# A nanobody on the strands, helix and loops of a DUF3194 protein

The surface covered by this nanobody comprised a strand edge, the face of an adjacent helix and several loops, with acidic side chains set among hydrophobic ones. It belonged to a DUF3194 domain-containing protein from the Asgard group. All structures and changes in binding described here were computed, not measured.

Target sequence: MNTMARVTEIGLPQLTEEDIERLTEQCEEEITRFIFQMVPQKSIAELNVVCTLDLSDVLTLDVDLDITQKYDTGHSLDEILEQAAAHGQDWLERRLMEMKNK

Starting nanobody: QVQLQESGGGLVQAGGSLRLSCAASGTFLFVLLMGWYRQAPGKERELVAGIDRDGGLKYADSVKGRFTISRDNAKNTVYLQMNSLKPEDTAVYYCAVELLSANSDGGSKDYWGQGTQVTVSS

This is the structural model for those sequences.
């Protein structure tokens, strides 16, 4: 089954403001979980994960990530944050397809 | 607001190379197709190269083997490497993205950049 062709035919699920708030919060949680798997949590001084889901003619996701460490652990934080944002995007797309396919 | 910004255009001699980049002003969901179109004076806009969501590549016959499209999914950025350029490649090159419409009944919506001029001198 071609998932993209099917999504184009039936579209996205109808989303209420409650749905948007819930999905946004869940996306932030997923991104945070991904970051904790990649960066030692005890090394983290500040972590801000903010998602903004905008519903207009199209659905867009803005991910604002900021991290500081107490000490250097040798990790490439910029690369990890890029991967974390991509993870959140992928998770959200899958979640939305699941909601429509019910 | 969906915005696309092309860069990398310019003047080059035949046989030369250019690399175009298209930067999006955010992260898009459900990208169906992203790629490059071109329009020469007095001609219709035509697809040059595109990448669909599954990674399928499309090229105009006139550029196959010379142009290569690639994509950075994490940044919704698409690149066009143009080699062995010919005067016939002279055109305004547009980045474009097709996104799934938020309408629950389906459909898609196209978004376009402002265009970047590519001029290939003989």
């Amino acid at each position: 089954m071609n998932t993209m062709a099917r999504v184009t035919e039936i579209g996205l699920p109808q989303l209420t403001e409650e749905d948007i708030e819930r999905l946004t919060e869940q996306c932030e949680e997923e991104i945070t979980r991904f970051i904790f798997q990649m960066v030692p949590q005890k090394s983290i001084a500040e972590l801000n994960v903010v998602c903004t889901l905008d519903l207009s003619d199209v659905l867009t996701l803005d991910v604002d990530l900021d991290i500081t460490q107490k000490y250097d652990t040798g990790h490439s934080l910029d690369e990890i944050l890029e991967q974390a944002a991509a993870h959140g995007q992928d998770w959200l797309e899958r979640r939305l397809m699941e909601m429509k396919n019910k | 607001q969906v915005q696309l910004q092309e860069s990398g255009g310019g003047l080059v001699q035949a046989g030369g190379s250019l690399r175009l980049s298209c930067a999006a002003s955010g992260t898009f969901l459900f990208v169906l197709l992203m790629g490059w179109y071109r329009q020469a004076p007095g001609k219709e806009r035509e697809l040059v190269a595109g990448i669909d969501r599954d990674g399928g590549l499309k090229y105009a016959d006139s550029v196959k083997g010379r142009f290569t499209i690639s994509r950075d999914n994490a940044k919704n950025t698409v690149y066009l490497q143009m080699n062995s350029l010919k005067p016939e490649d002279t055109a305004v090159y547009y980045c474009a993205v097709e996104l799934l419409s938020a309408n629950s009944d389906g459909g898609s919506k196209d978004y376009w950049g402002q265009g970047t001029q590519v001029t290939v001198s003989s």

In the starting model, CDR1 paired with the backbone of target Leu61 through Thr27 and laid Leu29 and Phe30 against the helix. Arg53 of CDR2 formed a salt bridge with target Glu93, and CDR3 covered the loop bearing target Asp57 and Val58. Each variant was made from the best design so far, called the reference. Residues not marked as the target's are the nanobody's.

## CDR3 against the target's loops

On the computed evidence, D54E+S101A+S104R+G106D was a loss for binding. Ser104 had made a backbone hydrogen bond to target Lys100, while Asp54 in CDR2 and Ser101 and Gly106 in CDR3 had only grazed the surface. The variant could not be placed reliably, and no single substitution could be blamed.

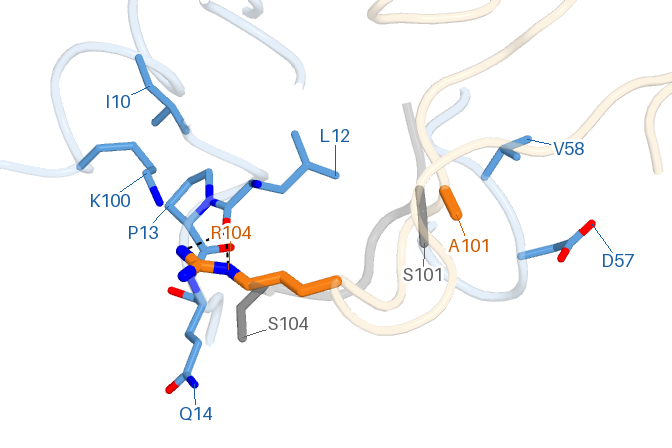
S104R and S101A near target Leu12, Asp57, Val58 and Lys100, with old side chains gray, new ones orange and target residues blue. Dashes in these pictures mark polar contacts in a single prediction; some don't hold up in repeat predictions, and the text doesn't count them.

G106N was evaluated for its effect on binding, and the prediction was unfavorable. Gly106 had lain lightly against target Thr8, Ile10 and Gly11, and with asparagine no dependable complex emerged. The loop may have needed glycine's small size or backbone freedom, which would also fit the preceding variant.

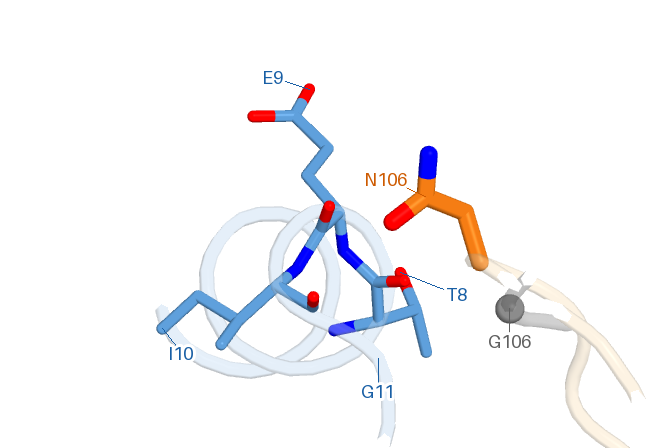
G106N beside target Thr8, Glu9, Ile10 and Gly11.

Taken as a whole, F30Y+A102M+K109E+Y111I was predicted to bind far less tightly than the reference. Phe30 had rested among target Leu12, Glu93, Leu96 and Met97, and the CDR3 residues against target Asp57 or Val58. A hydroxyl may have been costly in that largely nonpolar site, but the new arrangement was uncertain and the substitutions were not separated.

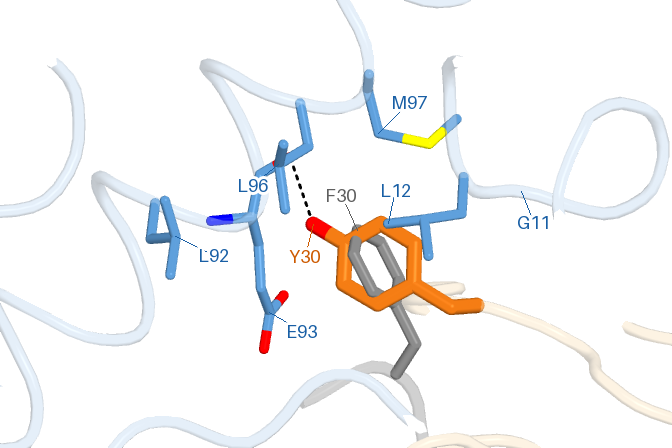
F30Y among target Leu12, Leu92, Glu93, Leu96 and Met97.

With S101G, predicted binding fell sharply. Ser101 had only brushed target Leu12, Asp57 and Val58, too little to explain the loss, and the variant had no trustworthy placement. Glycine possibly loosened the loop beside Ala102, whose backbone bonded to that of target Asp57.

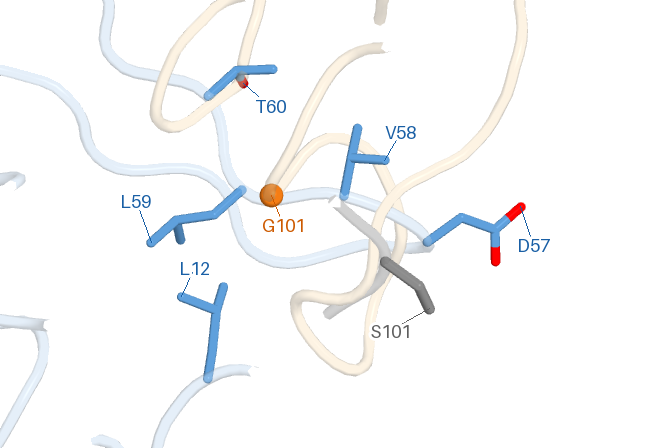
S101G, overlaid on the reference pose, near target Leu12, Asp57 and Val58.

## Between strand and helix

T27Y+L33F+S101R+Y111F amounted to a predicted gain for binding and became the reference. Tyr27 kept the backbone bond to target Leu61 and added packing against target Leu61, Val63, Ala85, Ala86 and Gln89, its ring spanning strand and helix. Phe33 reached target Asn2, where leucine had made no lasting contact, Arg101 formed a salt bridge with target Asp57, and Phe111 stayed on target Val58. Some contacts elsewhere lapsed, including the bond from Ser104 to target Lys100. The credit could not be divided from this comparison.

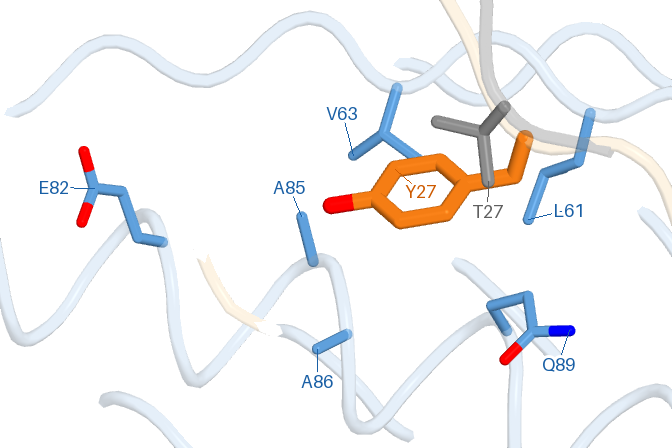
T27Y among target Leu61, Val63, Ala85, Ala86 and Gln89.

For Y27F+F30P+L100Y+R101K, the computed verdict was strongly unfavorable. No reliable structure showed what became of the Tyr27 packing, the Arg101 salt bridge or the contact of Leu100 with target Gly11 and Leu12. Proline was a plausible culprit, since it removed both the ring and the amide hydrogen of a residue whose backbone had bonded to target Glu93.

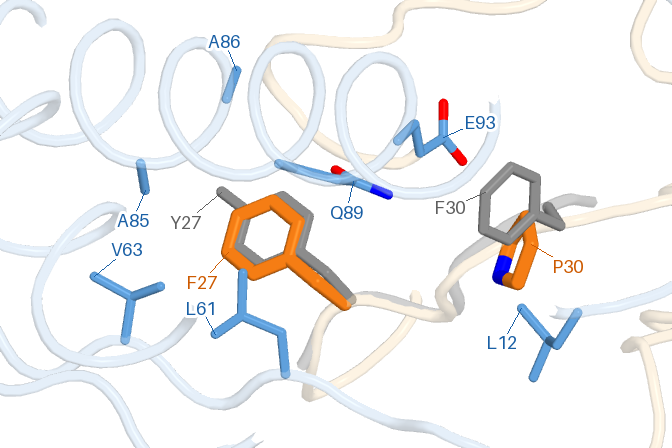
Y27F and F30P with target Leu12, Leu61, Val63, Gln89 and Glu93.

The L29R+L32V+D54S+A96N variant was expected to bind much more weakly than the reference. Leu29 had paired with the backbone of target Leu59 and nestled among target Leu59, Gln89, Leu92 and Glu93. Leu32 had made a backbone bond to target Asn2, and Asp54 a salt bridge with target Arg6, while Ala96 had no stable partner. Burying a charge at position 29 or losing the bridge could have contributed, although the variant's placement remained unresolved.

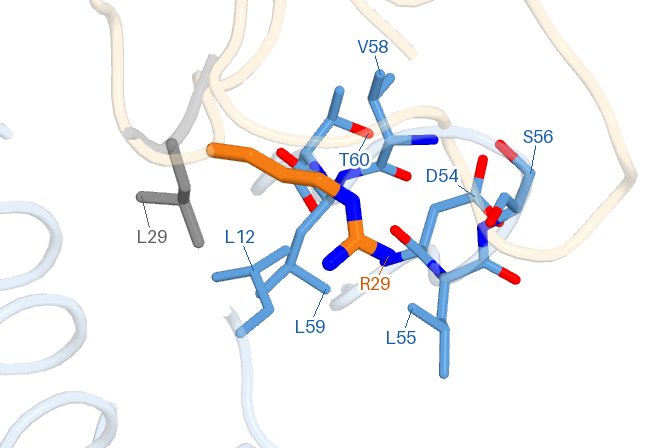
L29R, overlaid on the reference pose, near target Leu55, Val58, Leu59 and Thr60.

## The base of CDR3 and the loops beyond

With A96S, predicted binding stayed put, and the reference was kept. Neither alanine nor serine engaged the target steadily from the base of CDR3. A new contact between Leu100 and target Val7 brought no evident benefit.

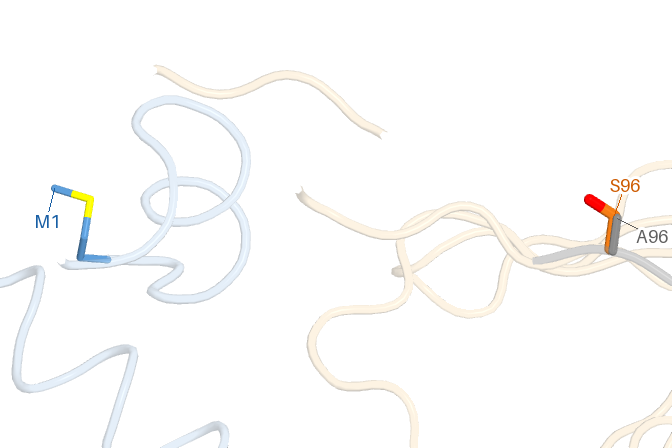
A96S with target Met1.

A96F was likewise a non-event for modelled binding and was not retained. Even the large ring found no lasting partner on the target, suggesting that side-chain size mattered little here.

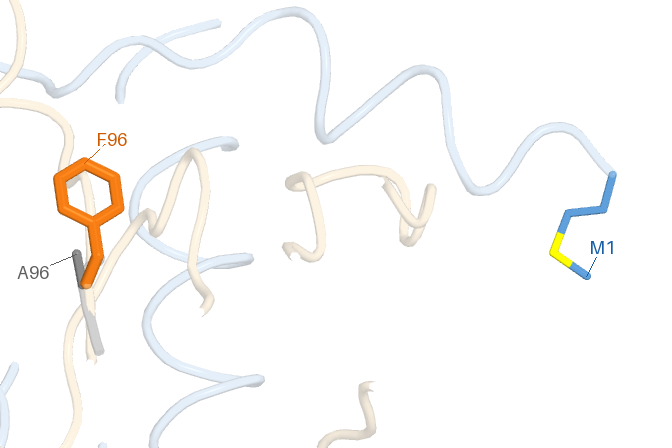
A96F with target Met1.

Y27T+F33L+R101P+S104G was assessed, and the prediction was heavily unfavorable. It removed the ring spanning strand and helix, the ring on target Asn2 and the charge paired with target Asp57, whereas Ser104 had merely skimmed the surface. Proline and glycine may also have reshaped CDR3, but no convincing complex was available to distinguish these causes.

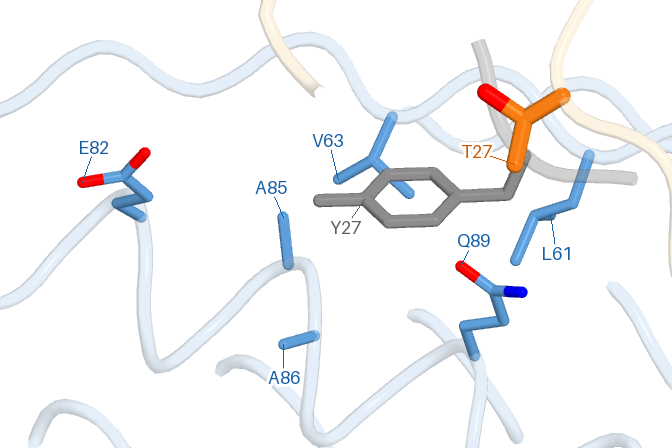
Y27T beside target Leu61, Val63, Ala85, Ala86 and Gln89.

Taken alone, V97I gave a variant predicted to bind less tightly than the reference. Neither residue held a steady contact with the target. Phe30 and Leu100 gained target Val7 while Tyr27 lost target Val63, so the extra bulk may have acted indirectly by shifting the loops.

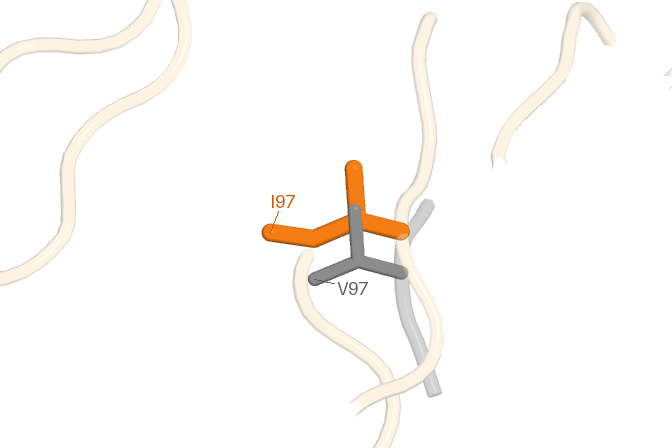
V97I, with no target residue close enough to be drawn.

## CDR1 along the strand edge

With F28Y, computed binding went down. Both rings lay on target Thr60. Tyr28 added a backbone hydrogen bond to target Gln89 and Phe30 reached target Leu59, but Tyr27 again lost target Val63. These mixed changes did not clearly explain the result.

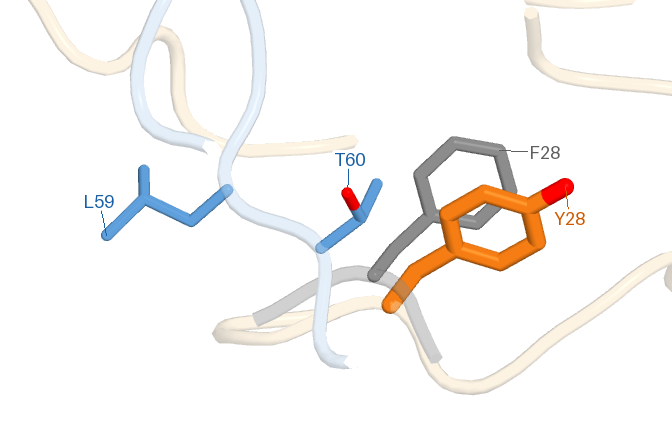
F28Y beside target Leu59 and Thr60.

V31R registered as a loss for predicted binding. Valine had grazed target Glu93, and arginine only brushed target Gln89 and Glu93, forming no salt bridge despite the nearby acid. The contacts offered no clear cause.

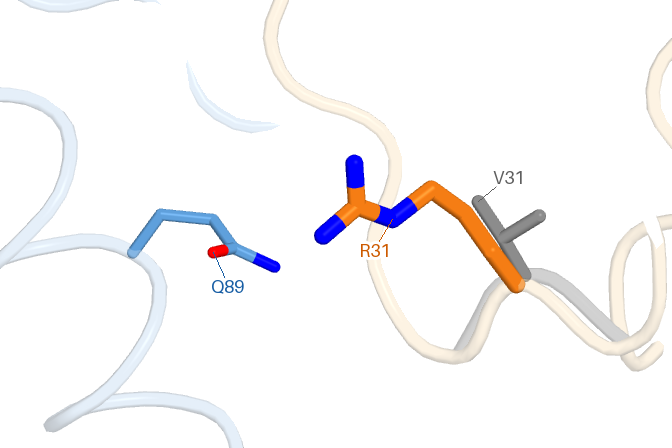
V31R near target Gln89.

L29V was evaluated, and the computed call was unfavorable. Valine touched target Leu59 and Thr60 but lacked leucine's backbone bond to the strand and its reach to target Gln89, Leu92 and Glu93. Framework Lys75 also lost its salt bridge with target Glu82. A side chain branched close to the backbone apparently fitted this site less well.

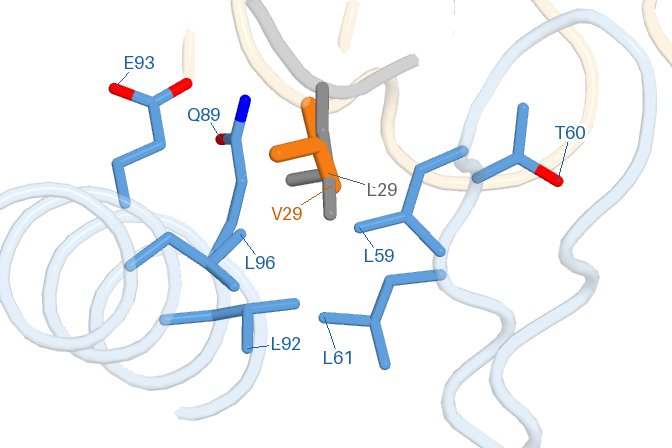
L29V among target Leu59, Thr60, Gln89, Leu92 and Glu93.

On its own, G26E was expected to weaken binding. Glycine had sat lightly by target Leu61 and Asp62. Glutamate packed against target Thr60 and hydrogen-bonded to it, but brought its charge close to target Asp54 and Asp62. Repulsion plausibly outweighed both these additions and a new contact between framework Ala74 and target Gln83.

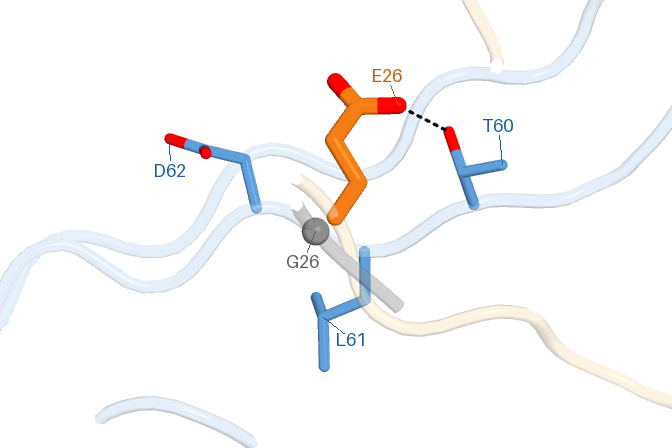
G26E beside target Thr60, Leu61 and Asp62.

## Around target Asp57 and Val58

With L29I+L99Y+A102M+F111M, predicted binding dropped steeply. Ile29 kept the backbone bond to target Leu59 but lost target Gln89 and Glu93, and Tyr27 lost target Val63. Tyr99 remained on target Val58, whereas Met111 left it. Met102 extended its packing to target Leu12, Leu15, Leu55 and Leu59. Broader contact at one position thus did not rescue the combination, whose individual effects stayed unknown.

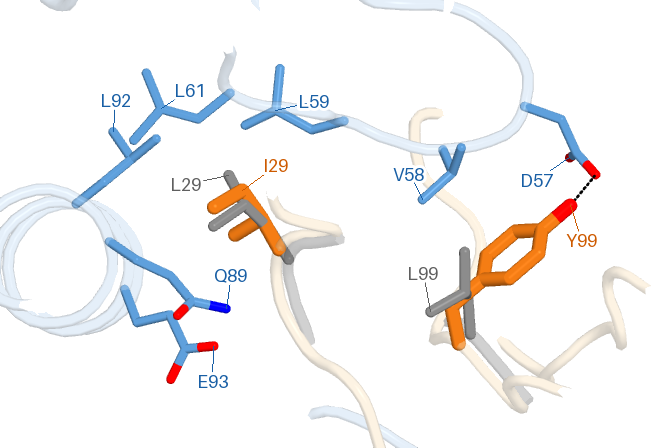
L29I and L99Y with target Val58, Leu59, Gln89, Leu92 and Glu93.

As modelled, N103D was a gain for binding, and it was carried forward. Asparagine had made no persistent contact, while aspartate settled against target Asp57, as did Arg101. The approach of like charges would ordinarily be costly. Arg101 may have offset it, but the contacts explained the gain only in part.

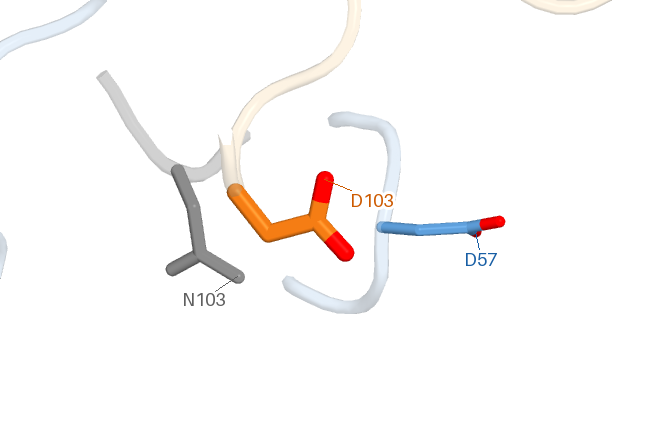
N103D beside target Asp57.

L99V was assessed, and the prediction was strongly favorable, making this variant the reference. Valine rested on target Val58 just as leucine had. Arg101 lost its packing and salt bridge with target Asp57, and Lys109 lost target Val58, so the contacts did not account for the improvement. The smaller side chain perhaps let CDR3 settle with less strain.

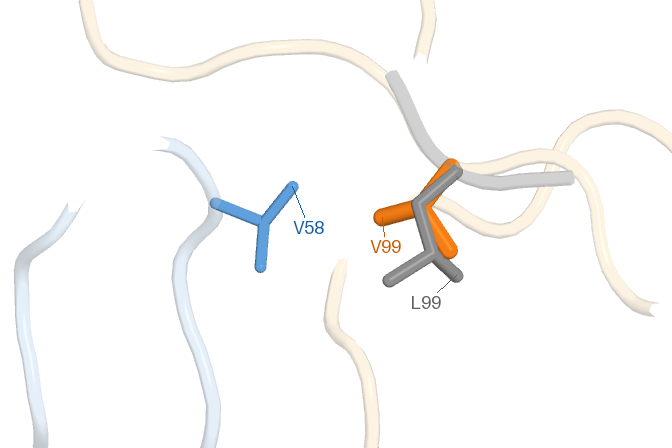
L99V beside target Val58.

Taken alone, Y27T was predicted to loosen binding, and tyrosine was retained. Threonine preserved the backbone bond to target Leu61 and contact with target Gln89, but gave up target Val63, Ala85 and Ala86. The Lys75 salt bridge with target Glu82 and the Asp103 contact with target Asp57 also disappeared. This isolated reversal suggested that the tyrosine side chain contributed beyond the backbone pairing.

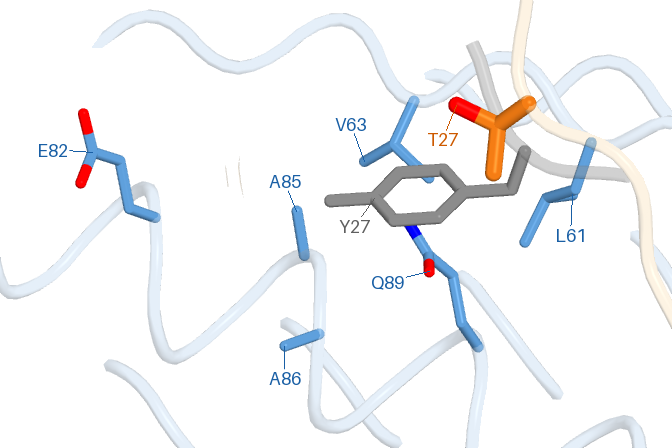
Y27T among target Leu61, Val63, Glu82, Ala85, Ala86 and Gln89.

## The interface as a whole

The best design carried T27Y+L33F+L99V+S101R+N103D+Y111F and was predicted to bind far better than the starting nanobody, with a confidently modelled interface.

Final sequence: QVQLQESGGGLVQAGGSLRLSCAASGYFLFVLFMGWYRQAPGKERELVAGIDRDGGLKYADSVKGRFTISRDNAKNTVYLQMNSLKPEDTAVYYCAVEVLRADSDGGSKDFWGQGTQVTVSS

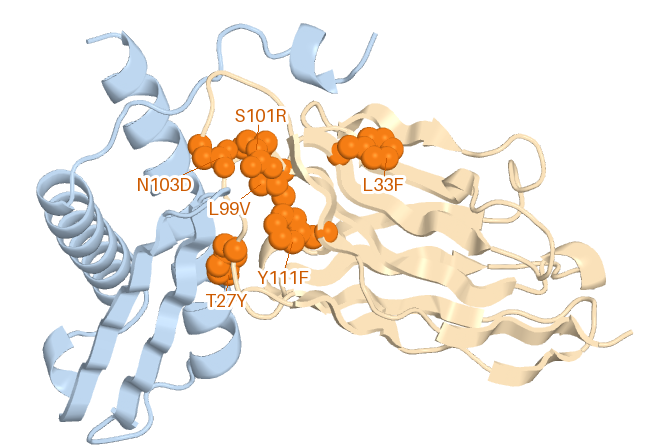
The final complex, with the target pale blue, the nanobody pale orange and side chains that differ from the start as orange spheres.

The predictions favored a CDR1 that paired with the backbone of target Leu59 and Leu61 while reaching across to the helix. That meant tyrosine over threonine at 27, phenylalanine over tyrosine at 28 and leucine over valine at 29. Phe30, never changed alone, occupied the patch around target Leu12, Leu96 and Met97. Arg53, Lys75 and Lys109 supplied positive partners for target Glu93, Glu82 and Asp57, respectively.

In CDR3, the predictions favored compact valine at 99 and aspartate at 103, with Ala102 bonded to the backbone of target Asp57 and Phe111 resting on target Val58. The separate worth of Phe33, Arg101 and Phe111 was not established. Changes to avoid, on the same computed evidence, included glycine at 101, asparagine at 106, isoleucine at 97, arginine at 31 and a negative charge at 26, beside the target's aspartates.